Client: How does a nanobody grip a stretch of beta sheet where positively charged lysine and arginines lie right beside greasy side chains? The target is a DUF2147 domain-containing protein from Weeksellaceae.

Target sequence: MKKFLWILILACNFAWAQMPDISNVWLNNSKPYIGTIGDRGQELKLKVNISEQNKKNDQEYFISGYSLVDENYAKFEGKVTITKYRDAKRKGVVFGEYELAEEAKGKHSGIFKGRFVYTFRWNKKTEKIEGQYIELIGDWKSYDGSLDFKTRLKNQ

Starting nanobody: QVQLVESGGGSVQAGGSLRLSCAASGSVSSLKALAWFRQAPGKGREGVAVINNGKPAYDAVKGRFTISQDNAKNTLYLQMNSLKPEDTAMYYCAADEDVIKNASVLFPEEFDYWGQGTQVTVSS

In silico complex, binder last:
């Protein structure tokens, strides 16, 4: 039995047998994800400004926004895809993948690609999701292939 | 249920080797993924290696560590060679009833069963 889907349905107005639309989760309350890029731990910010569930594949979300490393600002477009969910006691746990392509403009543009985990608790009394945690781990590779950095991002 | 117990940790000089063992007991026939994680002070748990259905699928240290298992003894191993001070951490054995499909990175949340850990200290 897929108890996680029942929790998501209760939290997001249910519509037929389609997976609930959780596009607002990726927006992260209009706050950037914050983390690191590269072995020296340079700060990376990644803000999702638009998030929309794919009507043809309810596990897929189109997202866009920007990335920021020091002065290097880049717009991106890409996808978040849910690949697995599970009920871990009082938590919902969602796993998936992301691929975010920056607008191509020189040596400092490339693709973010990796996996994510999203965890949350369901509050039965308020019928709301609480304690949301999102972590994205992967890499950034420049379009010309010359740069390849590890990335790690968390919601804060 | 499943119980996991690590052993083989200790102190070693840089360049040395250690072999960690993880003894599994209980309902072990249901396990499909077996992994090693590590946690350095002040950091989160990091995936080191995983075996999916007896086949290695992830290696964070590019050939310095080798994950293996002995099904007859229900034991998972981590052979650690060419150890560096940055390998200093608490090492954990983990297991799950599902395989890890995209093993480009391991999340601790993917594993239901955990050992208590064994300390590895590498001095320069």
């Amino acid at each position: 039995m897929k108890k996680f889907l029942w929790i998501l349905i209760l939290a997001c107005n249910f519509a037929w047998a389609q997976m609930p639309d959780i596009s607002n989760v990726w927006l992260n309350n209009s706050k950037p994800y914050i983390g690191t890029i590269g072995d020296r731990g340079q700060e990376l910010k990644l803000k999702v400004n638009i998030s929309e569930q794919n009507k043809k594949n309810d596990q897929e979300y189109f997202i866009s926004g920007y990335s920021l490393v020091d002065e290097n600002y880049a717009k991106f477009e890409g996808k978040v895809t849910i690949t697995k969910y599970r009920d871990a006691k009082r938590k919902g746990v969602v796993f998936g993948e992301y691929e975010l392509a920056e607008e191509a403009k020189g040596k400092h543009s490339g693709i973010f690609k990796g996996r994510f985990v999203y965890t949350f608790r369901w509050n039965k009394k308020t019928e709301k999701i609480e304690g949301q945690y999102i972590e994205l781990i992967g890499d950034w590779k420049s379009y010309d292939g010359s740069l390849d950095f590890k990335t790690r991002l968390k919601n804060q | 249920q499943v119980q996991l117990v690590e052993s083989g940790g200790g102190s070693v000089q840089a360049g040395g080797s250690l072999r960690l063992s993880c003894a599994a007991s209980g309902s072990v026939s249901s396990l499909k993924a077996l992994a090693w994680f590590r946690q350095a002070p002040g950091k989160g748990r990091e995936g080191v290696a995983v075996i999916n259905n007896g086949k290695p699928a992830y290696d964070a240290v590019k050939g310095r560590f080798t994950i293996s298992q002995d099904n007859a003894k229900n034991t998972l191993y981590l052979q650690m060679n060419s150890l560096k001070p940055e390998d200093t951490a608490m090492y954990y054995c983990a297991a799950d009833e599902d395989v890890i499909k995209n093993a480009s990175v391991l999340f601790p949340e993917e594993f239901d069963y955990w050992g208590q850990g064994t300390q590895v200290t590498v001095s320069s």

Consultant: It has to accommodate charge and bury nonpolar surface within a small area. Every structure and outcome here is computed, reflecting a model's picture of the interface rather than a measurement. Numbering runs sequentially along each chain, without an antibody scheme.

The starting binder works through its CDR3 loop. Its D96, D98, E110 and D112 form salt bridges with the target's basic group of K84, R86 and R115. Its F107 lies against target F95, R115, F116, V117 and I137, with binder V105 and E109 covering parts of that surface.

Client: What does D98→Y/N102→Y/F111→Y do to that binder?

Consultant: It is predicted to destabilize the complex greatly, and no reliable pose emerges. In the starting design, binder D98 pairs with target K84, N102 hydrogen-bonds to target E97 and R115, and F111 only grazes target R86. Tyrosine removes the charge at 98 and adds bulk at 102. Either could hurt, but the swaps come together, so I can't separate them. The start remains the working design.

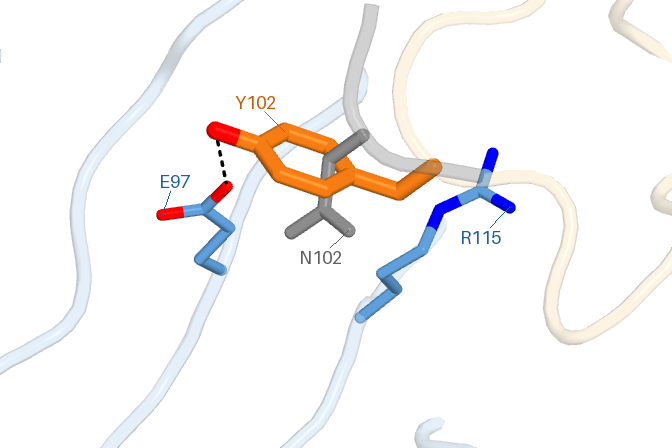
Binder N102→Y near target E97 and R115, with the old side chain gray, the new one orange and target residues blue. These views use one predicted model apiece and draw its polar contacts as dashes; only those that persist from model to model count as bonds in the text.

Client: And V99→S/K101→V?

Consultant: Predicted binding is stronger, and this becomes the working design. Neither old residue keeps a steady contact, whereas S99 now brushes target K84 and V101 brushes target T83. Such light touches explain little. Removing a lysine may also ease repulsion from this basic surface.

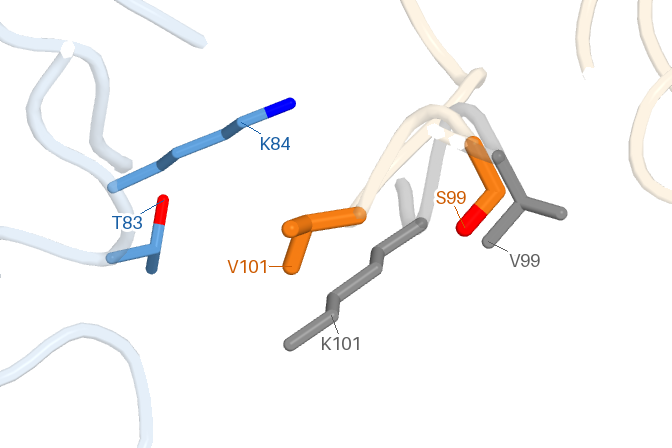
Binder K101→V and V99→S beside target T83 and K84.

Client: How does D98→E/E109→L fare?

Consultant: The pair is predicted to stabilize the complex, so both swaps carry forward. The longer E98 keeps the salt bridge to target K84 and now also rests against that side chain. L109 retains the backbone hydrogen bond to target R86 and the contact with V93 and F95, though not V117. Leucine plausibly suits those nonpolar neighbors better than a carboxylate does, but the credit may be shared.

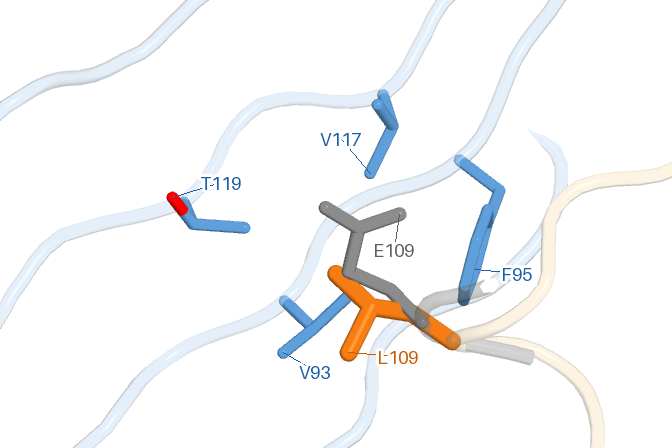
Binder E109→L with target V93, F95, V117 and T119.

Client: What about V101→E/F107→Q?

Consultant: By the model, that variant is far less likely to bind, with no dependable pose, so it is dropped. In the working design, V101 sits against target T83 and F107 covers the patch around F95, V117 and I137. Both swaps put polar groups where nonpolar ones make contact. I suspect the lost ring more, given its broad footprint.

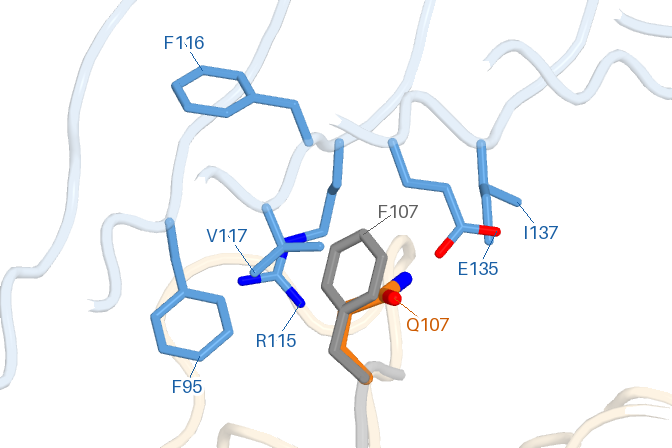
Binder F107→Q laid onto the earlier design's pose, among target F95, R115, F116, V117 and I137.

Client: Suppose the swaps are D96→Y/E98→S.

Consultant: Predicted binding is weaker, and the working design stands. Binder D96 goes from salt bridges with target K84 and R86 to a tyrosine that leans on both and hydrogen-bonds to K84. S98 gives up its predecessor's salt bridge and hardly reaches K84. The new contacts apparently don't make up for the missing negative charge.

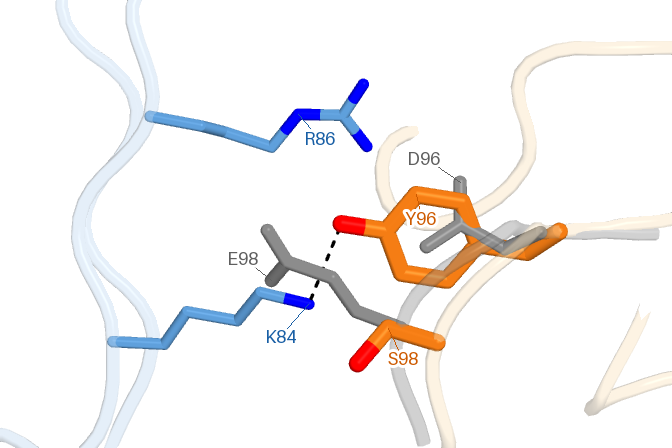
Binder D96→Y and E98→S facing target K84 and R86.

Client: What happens with I100→Y/S104→A/L106→I?

Consultant: The model finds binding much less likely and cannot place the nanobody with confidence, so none of these is kept. Binder I100 and S104 only skim target R115 in the working design, and L106 has no lasting contact. The contacts don't explain so large a loss. These residues may help shape the loop.

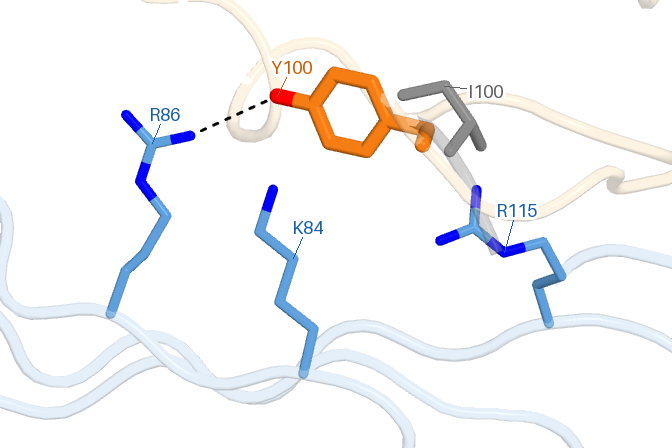
Binder I100→Y near target K84, R86 and R115.

Client: Then take A33→V/E97→T/A103→P, all on the binder.

Consultant: This set is predicted to stabilize the complex and becomes the working design. Position 33, in CDR1, and binder position 97 make no steady target contact before or after, while P103 gains a faint touch on target R115. Elsewhere, binder E98 switches its salt bridge from target K84 to R86, and N102 lets go of R115. Proline restricts the backbone and might steady the loop, but the contacts offer no clear cause.

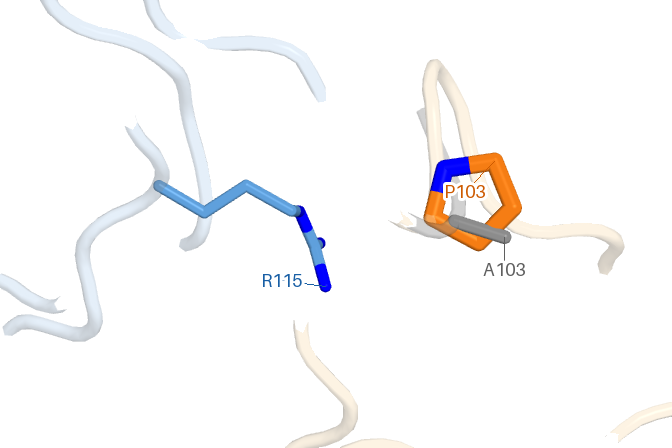
Binder A103→P next to target R115.

Client: Where does I100→Y/E110→A lead?

Consultant: To far weaker predicted binding and no trustworthy pose, so it is set aside. In the working design, E110 forms salt bridges with target K84 and R115, lies against F95 and has a backbone hydrogen bond to R86. Alanine cannot supply that charge. However, I100, lightly touching target K84 and R115, again becomes tyrosine, so the loss can't be pinned on E110 alone.

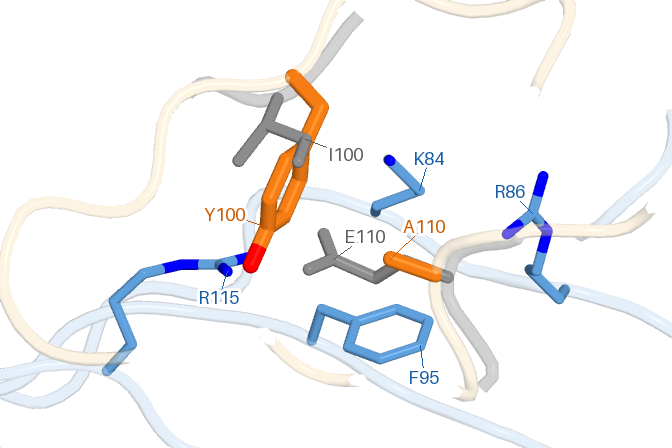
Binder E110→A and I100→Y laid onto the earlier design's pose, with target K84, R86, F95 and R115.

Client: And F107→M/E110→Q?

Consultant: They are predicted to destabilize the complex severely, leaving no credible pose, and neither is kept. Methionine is hydrophobic but lacks the flat ring that F107 presents to the target's F95 patch. Glutamine has the shape of E110 without the charge that pairs with target K84 and R115. Rough resemblance seems insufficient at one or both positions.

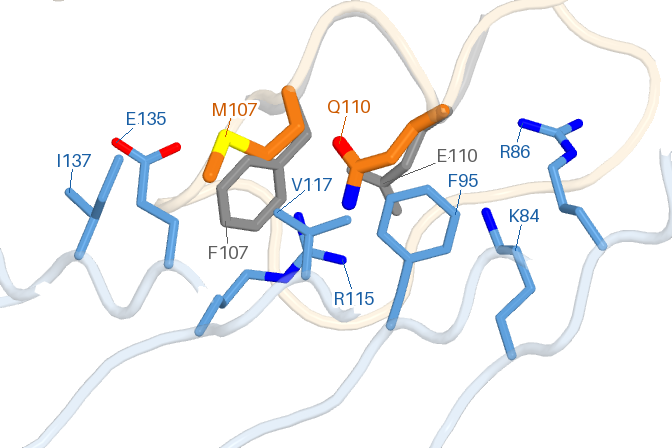
Binder F107→M and E110→Q laid onto the earlier design's pose, near target K84, F95, R115, V117 and I137.

Client: What if S99→V/L109→E restores those starting residues?

Consultant: The variant is less likely to bind, by the model, so serine and leucine stay. In the working design, S99 has a backbone hydrogen bond to target K84, which V99 reduces to a glancing contact. E109 keeps the backbone bond to target R86 and the contact with F95, but trades V93 for V117. A charge among those nonpolar residues may be costly, as may the lost bond at 99.

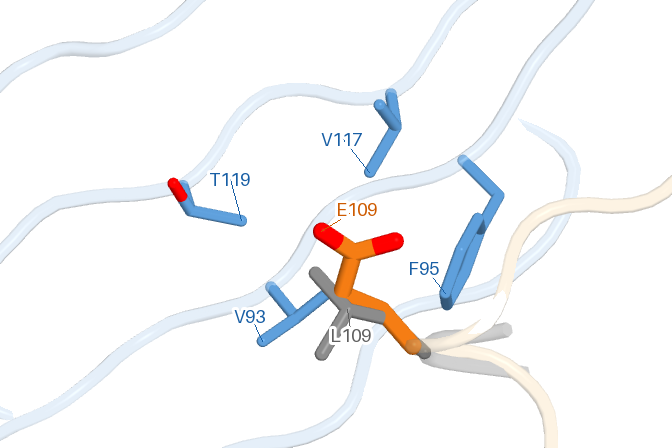
Binder L109→E with target V93, F95, V117 and T119.

Client: How about E98→D/S99→V/P103→S?

Consultant: Predicted binding weakens, and the working design is unchanged. The shorter D98 loses the salt bridge to target R86 and only grazes K84. V99 again lacks the backbone bond to K84, and S103 drifts off target R115. Binder N102 regains its hold on R115, but E110 loses its salt bridge to K84. Overall, the loop seems to engage the basic residues less well.

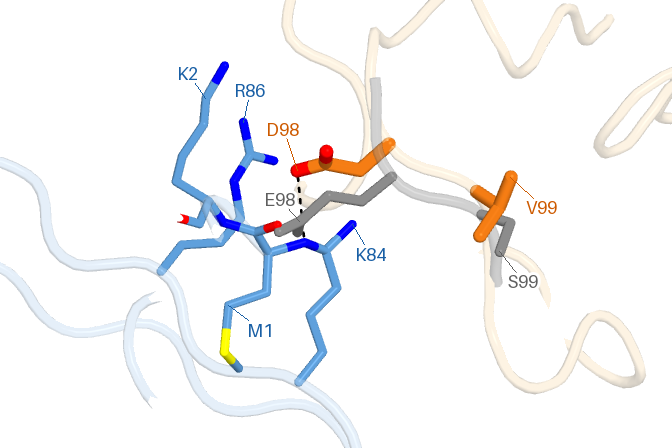
Binder E98→D and S99→V near target K84 and R86.

Client: What is the prediction for L109→H/F111→L/D112→S?

Consultant: Much weaker binding, with the pose unresolved, so these are discarded. All three working residues meet target R86: L109 through a backbone hydrogen bond, F111 faintly and D112 through a salt bridge. Serine removes that charge pairing, and histidine brings a polar ring to where leucine meets target V93 and F95. Either could contribute.

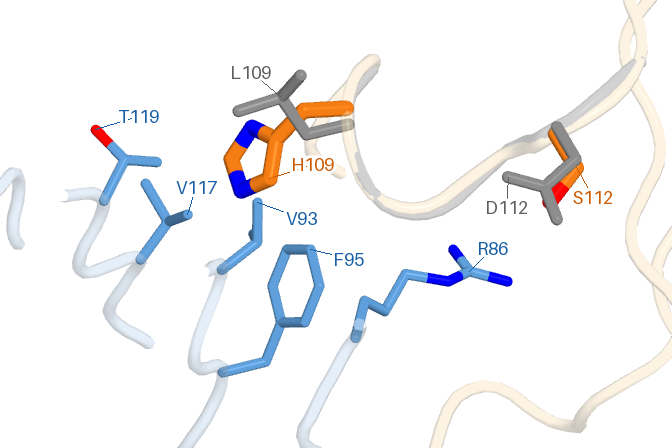
Binder L109→H and D112→S laid onto the earlier design's pose, with target R86, V93, F95 and V117.

Client: And I100→F/L109→T?

Consultant: That pair is predicted to be strongly destabilizing, gives no convincing pose and is not retained. Threonine is shorter and more polar than L109, so it probably covers target V93 and F95 poorly. I100 only brushes target K84 and R115, yet every aromatic swap there accompanies a lost pose. A ring may not fit, though it never appears alone.

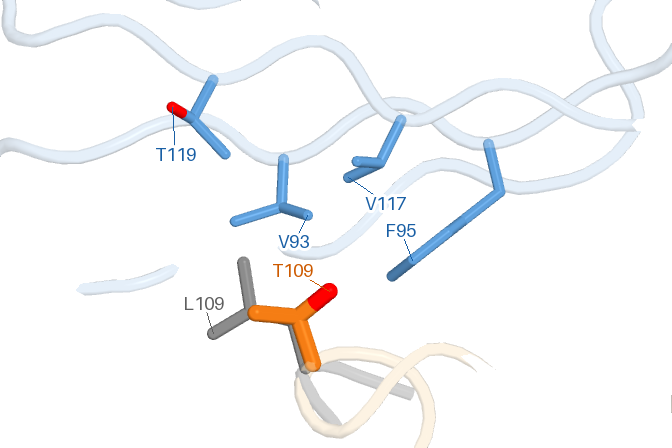
Binder L109→T laid onto the earlier design's pose, beside target V93, F95, V117 and T119.

Client: What comes of E98→R/I100→V/F107→L?

Consultant: Binding is far less likely, by the model, and no pose can be trusted, so the working design holds. Arginine puts a positive charge where E98 meets target K84 and R86, inviting repulsion. Leucine offers the target's F95 patch less surface than F107 does, and valine trims the lightly engaged I100. Their separate costs are unknown.

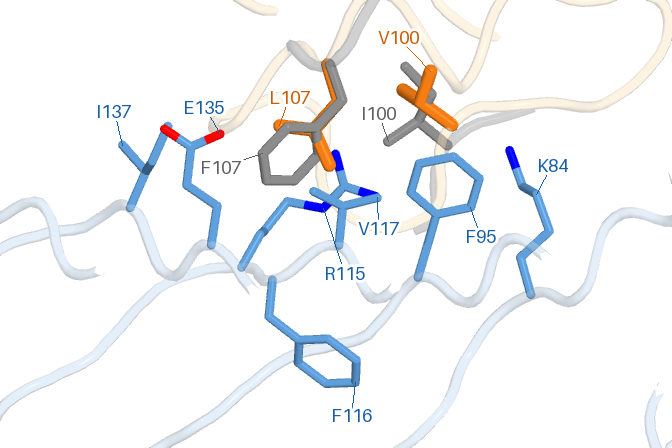
Binder F107→L and I100→V laid onto the earlier design's pose, with target K84, F95, R115, V117 and I137.

Client: What does S104→G/F107→W give?

Consultant: Far weaker predicted binding, so it is not adopted. W107 reaches the same target residues as phenylalanine and adds a hydrogen bond to E135, while G104 skims R115 as serine does. But binder S99 loses its backbone bond to target K84, and L109 leaves F95. Binder E98 shifts from R86 to K84, which D96 also engages. The larger ring may displace the loop, or glycine may loosen it. An added hydrogen bond does not guarantee a better interface.

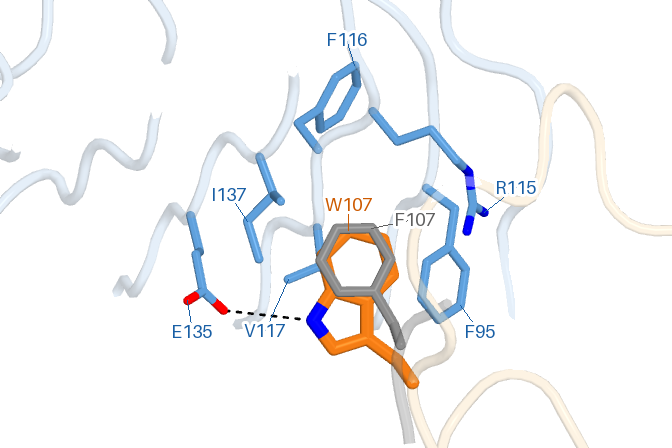
Binder F107→W among target F95, R115, F116, V117, E135 and I137.

Client: And E98→D/S99→V/V101→P?

Consultant: These are predicted to destabilize the complex substantially and are not kept. D98 pairs with target K84 instead of R86, V99 loses steady contact, and P101 rests on target T83 as valine does. Binder D96 gains a salt bridge to K84 while E110 loses its own. The drop exceeds that with E98→D/S99→V/P103→S, which hints that proline strains the loop at 101, though the contacts don't establish this.

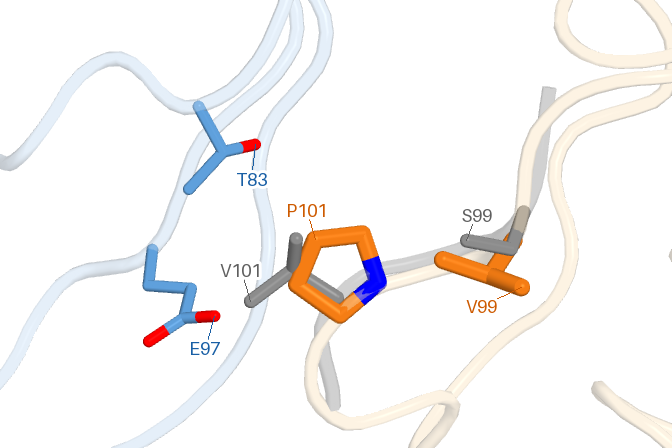
Binder V101→P and S99→V near target T83 and E97.

Client: Which design comes out best overall?

Consultant: The one carrying A33→V/E97→T/D98→E/V99→S/K101→V/A103→P/E109→L. Its predicted binding is much stronger than the start's, and the modelled interface is moderately confident.

Final nanobody: QVQLVESGGGSVQAGGSLRLSCAASGSVSSLKVLAWFRQAPGKGREGVAVINNGKPAYDAVKGRFTISQDNAKNTLYLQMNSLKPEDTAMYYCAADTESIVNPSVLFPLEFDYWGQGTQVTVSS

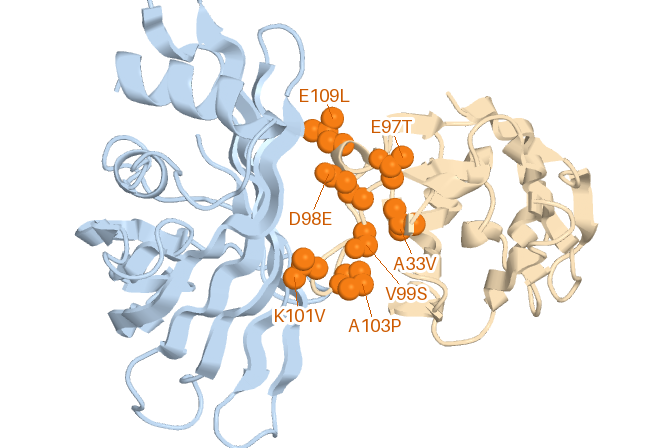
The whole final complex, with the target pale blue, the binder pale orange and side chains that differ from the start as orange spheres.

Client: So what does this target want from a binder?

Consultant: The predictions favor a CDR3 that combines acidic side chains with a fitted hydrophobic face. Binder D96, E98, E110 and D112 supply negative charge for target K84, R86 and R115. Phenylalanine at 107 covers the patch around target F95, V117 and I137, with V105 alongside and leucine at 109 meeting V93 and F95. Serine at 99 accompanies a backbone bond to target K84, valine at 101 meets T83, and N102 hydrogen-bonds to target E97.

They disfavor neutralizing or reversing those acids, replacing F107, making 109 polar, returning 99 to valine, and changing I100 despite its sparse contacts. Since every variant combines swaps, these preferences are inferred from patterns rather than isolated at any one position.